How can a small protein grip a surface that mixes an exposed strand edge, greasy side chains and charges of both signs? Backbone groups need hydrogen-bond partners, nonpolar patches need cover, and each charge needs a compatible neighbour. That is the problem posed by this site on a ribosomal protein/NADH dehydrogenase domain-containing protein from Orbiliaceae.

Target sequence: MAARFAFSRQLKELRFHLCQSGATSNSLRSFITKSYPVMKKNNPEIPILIREAQGVSPRVFARYELGKETQVALSDLSEAEIEAKISALVQQTQA

Starting design, a 65-residue minibinder: GYYYYRVRFRYDRYGNLIYREIRFFDRRGRLALDVERIYGRYDRPYAPKLSPRQVRDYYYNRYFR

Predicted starting complex, target first:
Amino acid sequence: MAARFAFSRQLKELRFHLCQSGATSNSLRSFITKSYPVMKKNNPEIPILIREAQGVSPRVFARYELGKETQVALSDLSEAEIEAKISALVQQTQA
Amino acid sequence: GYYYYRVRFRYDRYGNLIYREIRFFDRRGRLALDVERIYGRYDRPYAPKLSPRQVRDYYYNRYFR
Repeated sequence: MAARFAFSRQLKELRFHLCQSGATSNSLRSFITKSYPVMKKNNPEIPILIREAQGVSPRVFARYELGKETQVALSDLSEAEIEAKISALVQQTQA
Repeated sequence: GYYYYRVRFRYDRYGNLIYREIRFFDRRGRLALDVERIYGRYDRPYAPKLSPRQVRDYYYNRYFR
């Protein structure tokens, strides 16, 4: 049994930027719609923020302990590629 | 799920919606979901006029069962 979206204990916030209607964000919107319930159920302490604006490129930001932040561009990726990148990002540790 | 929600609207001086945010909170008061929509100059005339309950229904159906 795989532990889908078991977030690193060092992750403090997950933030998505996307266009609410633009095709370049279609894969990210689909990913969020399908995966948000699992992510939140497994990680109730971690806020998940969604920032919608017309014309923005899809991105994800992860904030960790000690104020460190990483962002990943999600343009031109399939939903599966997006899942892989987000899984890596949320499982990352500092030690 | 969630236990309660809060919606915020901001308008420009002409009455156009420029910002909409909904926050959902769980029973312990933790932020479950925060969705923010920013309307730029070119999309403000097309922003739908939704009540707080309509905003909640829209995002509930997208992110909760």

All structures and changes in binding described here come from computation, not measurement.

The binder's third strand pairs with the target strand at Ile48, Ile50 and Glu52, while its second helix reaches target Ile32 and Tyr36. Each mutant is made from the working design, the best binder so far. Residues belong to the binder unless identified as the target's.

## Two nonpolar strand positions

What does Leu33→Arg + Val35→Leu do?

Result: It is predicted to weaken binding greatly and is dropped. In the starting design, Leu33 rests against target Tyr36 and Ile50, and Val35 against target Ile50 and Glu52. The mutant cannot be placed reliably. Putting a charge on this greasy patch may be costly, but the two mutations cannot be separated.

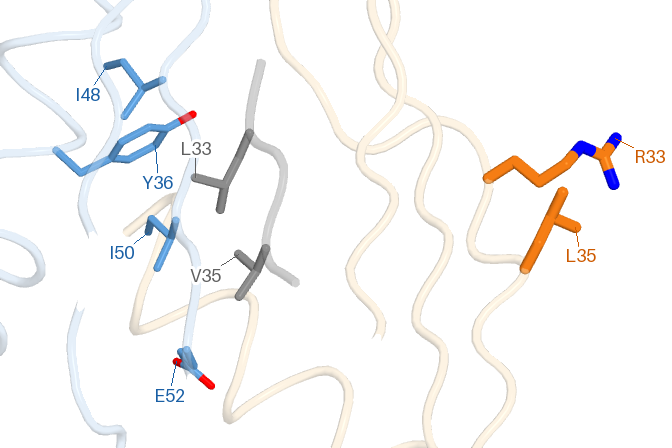
Leu33→Arg + Val35→Leu laid onto the earlier pose, with old side chains gray, new ones orange, and target Tyr36, Ile48, Ile50 and Glu52 blue. In every panel, a dashed line is a polar contact in that particular model; the text goes by what most predictions agree on, which may be fewer bonds.

## Same charges, different shapes

How does Asp43→Glu + Arg62→Lys fare?

Result: This mutant outperforms in silico and becomes the working design. On the second helix, Lys62 keeps the salt bridge to target Glu52 without arginine's close approach to target Arg29, which may ease repulsion. On the first helix, Asp43 only grazes target Gln54, and Glu43 brushes target Gln20 as well. Either mutation could contribute.

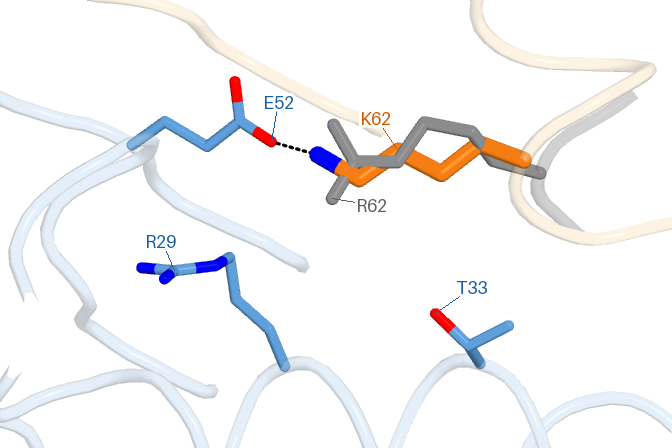
Arg62→Lys with target Arg29, Thr33 and Glu52.

## Rings on the pairing strand

What follows from Leu33→Phe + Ile38→Trp?

Result: The pair is predicted to be very harmful and is set aside. Leu33 sits against target Tyr36 and Ile50, and Ile38 pairs backbones with target Glu52. Larger rings might crowd the paired strands, though the mutant yields no dependable pose to confirm this.

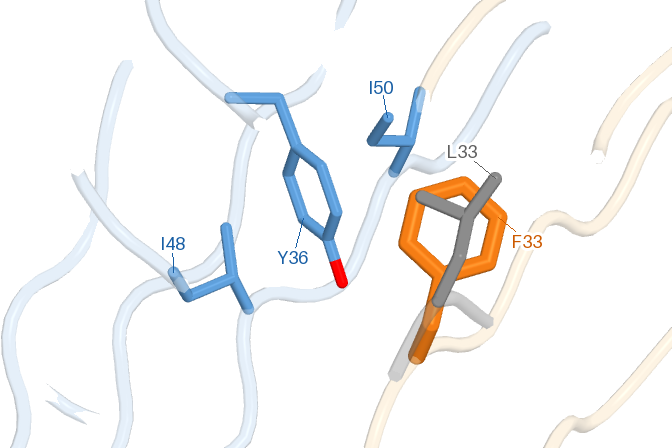
Leu33→Phe beside target Tyr36, Ile48 and Ile50.

## A glycine and a charge reversal

What about Leu31→Ile + Leu33→Val + Asp34→Gly + Glu36→Arg?

Result: It underperforms severely in silico, so the working design stands. Leu31 hydrogen-bonds through backbone to target Lys40, Leu33 covers target Tyr36, and Asp34 and Glu36 pair with the target strand. The mutant's placement is uncertain. Glycine may loosen the strand, and Arg36 may repel target Arg51.

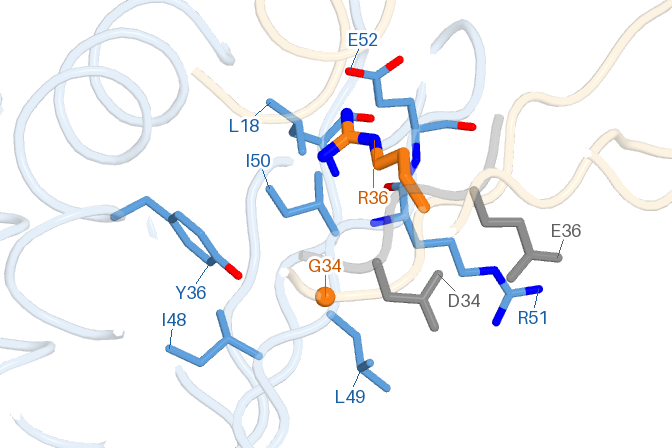
Glu36→Arg + Asp34→Gly laid onto the earlier pose, with target Leu49, Ile50, Arg51 and Glu52.

## Two tyrosines

How does Arg37→Tyr + Glu43→Tyr compare?

Result: It is predicted to diminish binding sharply and is not kept. Arg37 hydrogen-bonds to target Gln20 and lies against target Glu52, while Glu43 makes only glancing contact. No trustworthy pose emerges, but a rigid ring may be a poor substitute for flexible arginine among these polar groups.

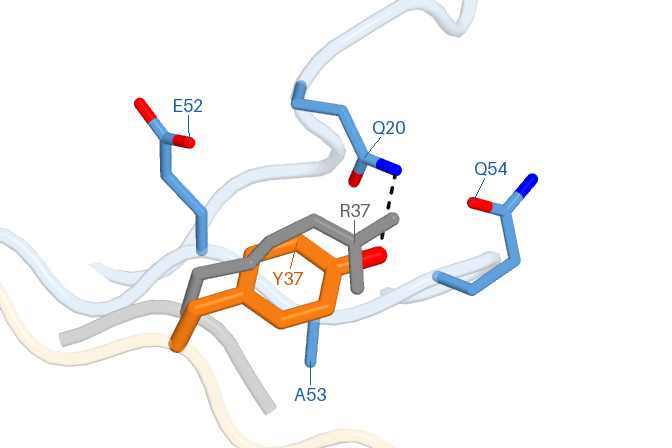
Arg37→Tyr near target Gln20, Glu52, Ala53 and Gln54.

## A hydroxyl at position 38

Does Ile38→Thr make a difference?

Result: Threonine is predicted to strengthen binding and is carried forward. Both residues pair backbones with target Glu52. Elsewhere, Asp34 gains a salt bridge to target Arg51 and Tyr63 settles against target Tyr36, while Leu33 loses touch with target Ile50 and Lys62 loses its bridge to target Glu52. Threonine keeps the branched shape that suits strands, and its smaller, more polar side chain may let the interface settle differently.

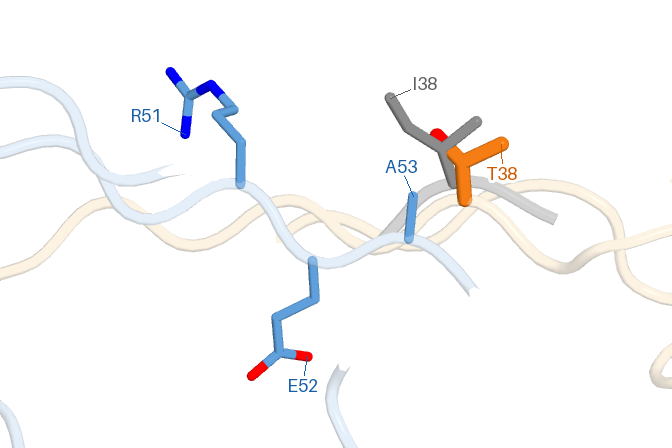
Ile38→Thr with target Arg51, Glu52 and Ala53.

## A charge on the second strand

What is the effect of Glu21→Arg?

Result: It is predicted to be harmless but no real help, and is not adopted. Glu21 has no steady target contact, whereas Arg21 approaches the like charge of target Arg51. Tyr59 also loses its hydrogen bond to target Glu52. The contacts do not explain why these changes cost nothing overall.

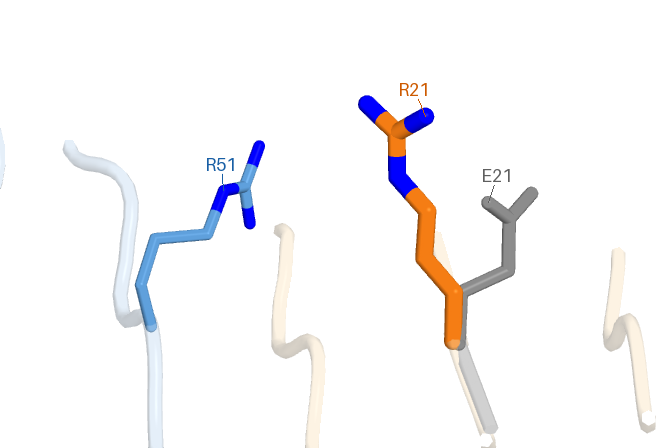
Glu21→Arg beside target Arg51.

## Around the strand's end

How does Val7→Phe + Arg37→Asn + Thr38→Glu + Arg44→Tyr perform?

Result: The mutant underperforms by a wide margin in silico and is discarded. Asn37 offers a hydrogen bond to target Glu52 in place of arginine's packing against target Gln20 and Glu52. Glu38 keeps the backbone pairing, position 7 stays off the interface, and Tyr44 just skims target Gln54. Removing a positive charge and adding a negative one near target Glu52 may be unfavorable.

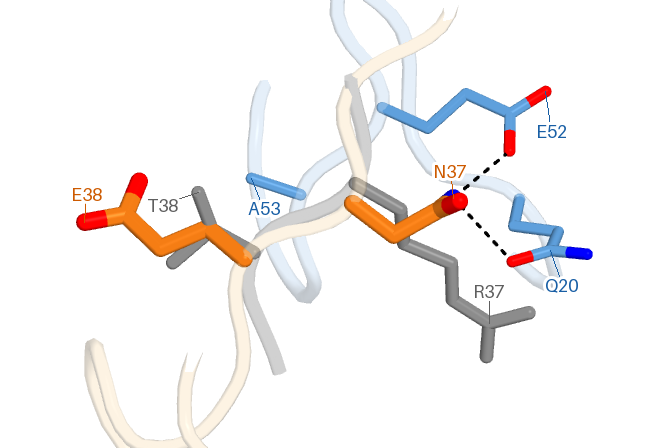
Thr38→Glu + Arg37→Asn with target Gln20, Glu52 and Ala53.

## Three acids and an alanine

What comes of Ala32→Val + Asp34→Glu + Glu36→Phe + Glu43→Asn?

Result: Together they are predicted to weaken binding substantially, and none is kept. Phe36 still lies against target Arg51 but loses both that salt bridge and the backbone bond to target Ile50. Glu34 keeps its bridge to target Arg51 but leaves target Leu49, and Asn43 leaves target Gln54. Val32 retains the backbone bond to target Tyr36. Contacts gained elsewhere apparently do not offset the losses.

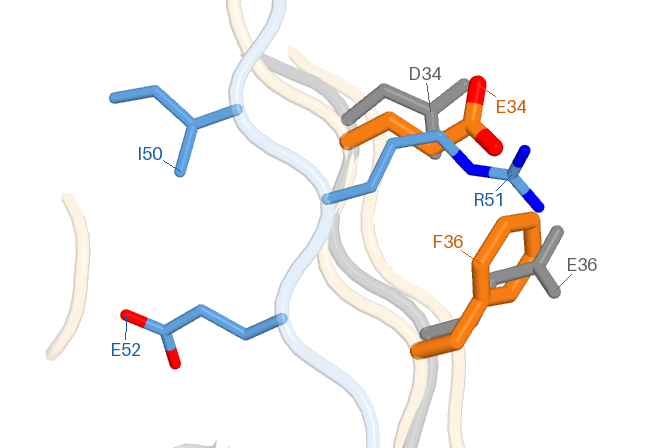
Asp34→Glu + Glu36→Phe, the old binder laid onto the new pose, with target Ile50, Arg51 and Glu52.

## Within the first helix

What does Glu43→Asp + Pro45→Arg change?

Result: The pair is predicted to diminish binding, leaving the working design as it is. Glu43 rests against target Gln54, whereas the shorter Asp43 only brushes target Gln20 and Gln54. Neither residue at position 45 holds a target contact. Looser packing or a change in the helix could be responsible.

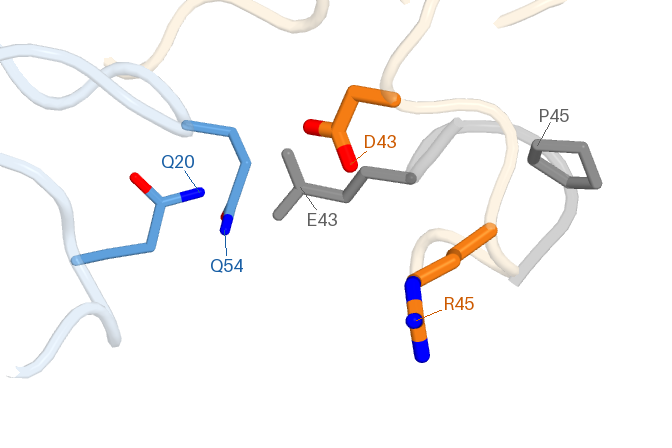
Glu43→Asp + Pro45→Arg with target Gln20 and Gln54.

## Strand and helix together

What happens with Glu21→Arg + Tyr42→Glu + Glu43→Asp + Pro45→Arg?

Result: This combination is predicted to boost binding and becomes the working design. Asp43 now hydrogen-bonds to target Gln20 while resting against target Gln54. Thr38 gains a backbone hydrogen bond to target Gln20 and contact with target Ala53, and Lys62 meets target Thr33. Arg21 again nears target Arg51, and Tyr59 again loses its bond to target Glu52.

Tyr42→Glu is the only mutation absent from the earlier neutral and harmful subsets, yet positions 42 and 45 make no steady target contact. The mutations may jointly reposition the first helix, so the credit belongs to the set.

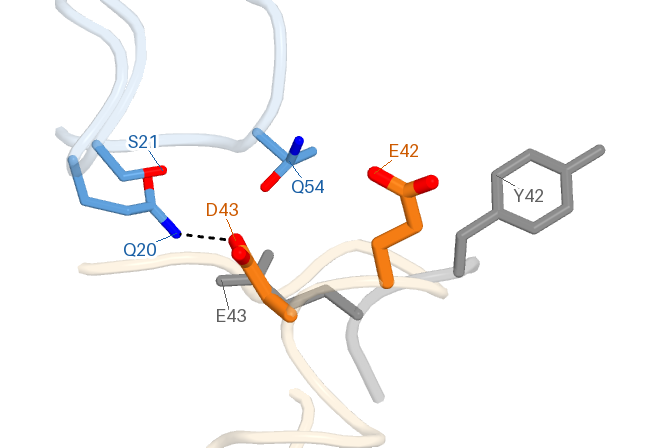
Glu43→Asp + Tyr42→Glu with target Gln20, Ser21 and Gln54.

## Earlier residues revisited

How does Tyr19→Phe + Arg21→Glu + Asp43→Glu + Lys62→Arg fare?

Result: It heavily underperforms in silico and is rejected. Glu43 loses the hydrogen bond to target Gln20. Arg62 bridges to target Glu52 but comes close to target Arg29, while Arg37 loses its own bridge to target Glu52. Phe19 and Glu21 make no steady target contact. These costs seem to outweigh moving a positive charge away from target Arg51.

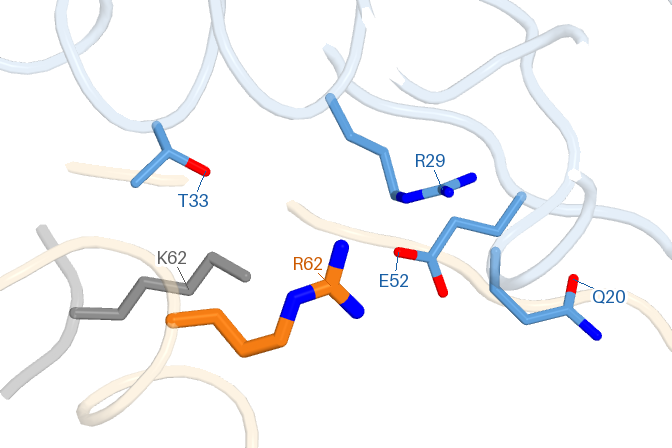
Lys62→Arg with target Gln20, Arg29, Thr33 and Glu52.

## Across the interface

What is the outcome of Leu33→Tyr + Glu36→Phe + Asp43→Val + Tyr63→Asn?

Result: The set is predicted to be highly harmful and is dropped. It removes the acids that engage target Arg51 and Gln20, and alters both side chains lying against target Tyr36. Any of these could matter, and the mutant's pose is too uncertain to say which.

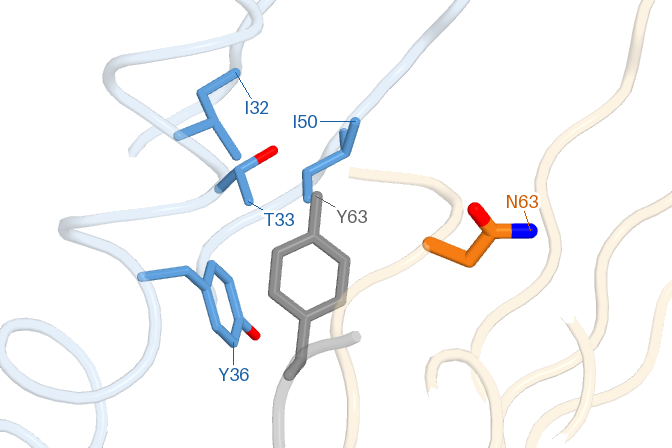
Tyr63→Asn laid onto the earlier pose, with target Ile32, Thr33, Tyr36 and Ile50.

## Positions 31 and 36

What does Leu31→Ala + Glu36→Tyr do?

Result: It is predicted to weaken binding greatly and is not carried forward. Both positions keep their backbone hydrogen bonds, and Tyr36 lies against target Ile50 and Arg51. However, glutamate's salt bridge to target Arg51 disappears, and Thr38 loses contact with target Gln20 and Ala53. Packing seems a poor replacement for the charge, though trimming Leu31 may also contribute.

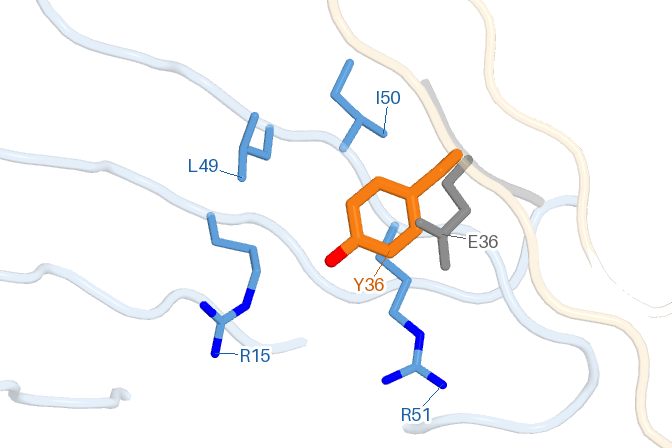
Glu36→Tyr with target Arg15, Leu49, Ile50 and Arg51.

## The loop's positive charge

Does Arg30→Lys matter?

Result: This conservative swap is predicted to diminish binding sharply, so arginine stays. Lysine preserves the salt bridge to target Glu45 but loses the packing against target Pro44 and Glu45. Leu33 gains a backbone hydrogen bond to target Tyr36, evidently too little to compensate. Arginine's broad, flat tip probably matters beyond its charge.

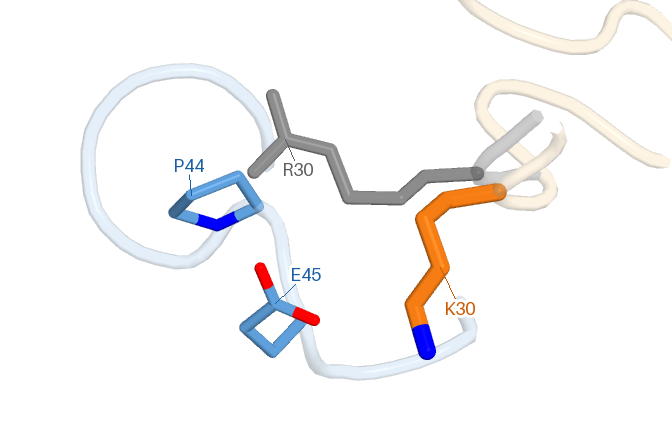
Arg30→Lys beside target Pro44 and Glu45.

## Loop, strand and helix

How does Arg30→Glu + Asp34→His + Arg37→Leu + Tyr63→Gln compare?

Result: It underperforms drastically in silico and is set aside. Arg30, Asp34 and Arg37 form salt bridges with target Glu45, Arg51 and Glu52 respectively, and Tyr63 covers the target helix. The mutant has no reliable pose, plausibly because it disrupts these pairings and puts an acid opposite target Glu45.

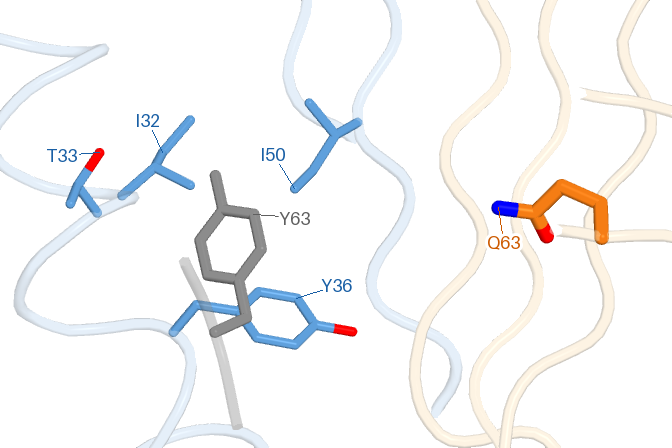
Tyr63→Gln laid onto the earlier pose, with target Ile32, Thr33, Tyr36 and Ile50.

## Leucine on the second helix

What does Tyr63→Leu do alone?

Result: Leucine is predicted to be very harmful, and tyrosine is retained. Leu63 still meets target Ile32 and Thr33 but no longer reaches target Tyr36. Thr38 parts from target Ala53 and Lys62 from target Thr33, although Tyr59 regains its bond to target Glu52. Greasiness alone appears insufficient without the ring's reach.

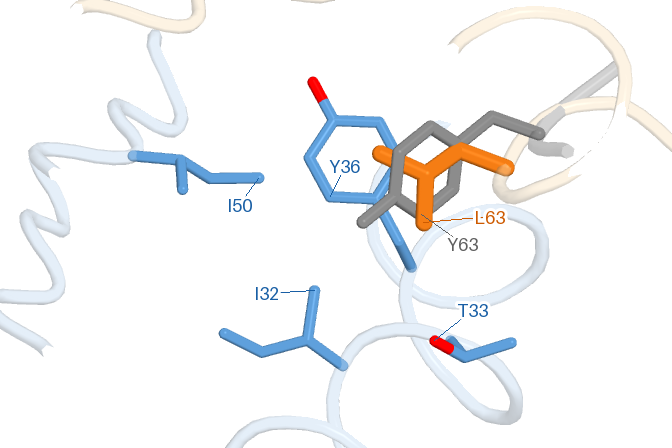
Tyr63→Leu with target Ile32, Thr33, Tyr36 and Ile50.

## Which design is best overall?

The best is the working design produced by Glu21→Arg + Tyr42→Glu + Glu43→Asp + Pro45→Arg. It also carries Ile38→Thr and Arg62→Lys, and position 43 is back to its starting aspartate. It far outperforms the starting design in silico, with a confidently predicted interface.

Final sequence: GYYYYRVRFRYDRYGNLIYRRIRFFDRRGRLALDVERTYGREDRRYAPKLSPRQVRDYYYNKYFR

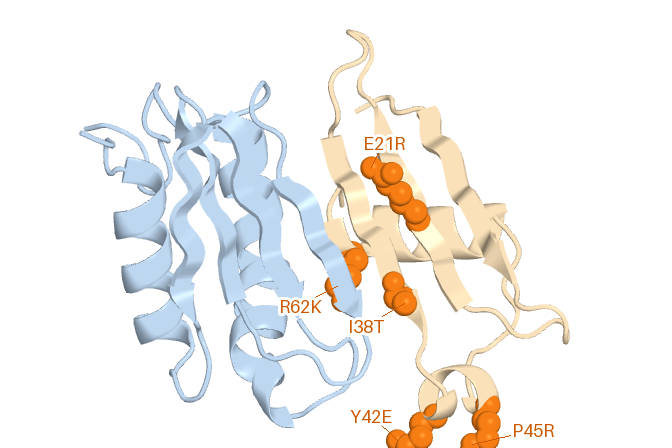
The whole final complex, with the target pale blue, the binder pale orange, and side chains that differ from the start as orange spheres.

## What does this target want from a binder?

The predictions favor a strand whose backbone pairs with target Ile50 and Glu52. Along it, they favor acids at 34 and 36 facing target Arg51, arginine at 37 beside target Glu52, and threonine over isoleucine at 38. Single mutations support two flanking anchors: Arg30 against target Pro44 and Glu45, and Tyr63 across target Ile32, Thr33 and Tyr36. Lys62 and an Asp43 that reaches target Gln20 are favored only as parts of combinations.

The predictions argue against lysine at 30 and leucine at 63, even though these preserve charge or nonpolar bulk. They also disfavor every mutant that replaces the nonpolar Leu33, the acidic Glu36 or the basic Arg37, although none of those positions is changed alone.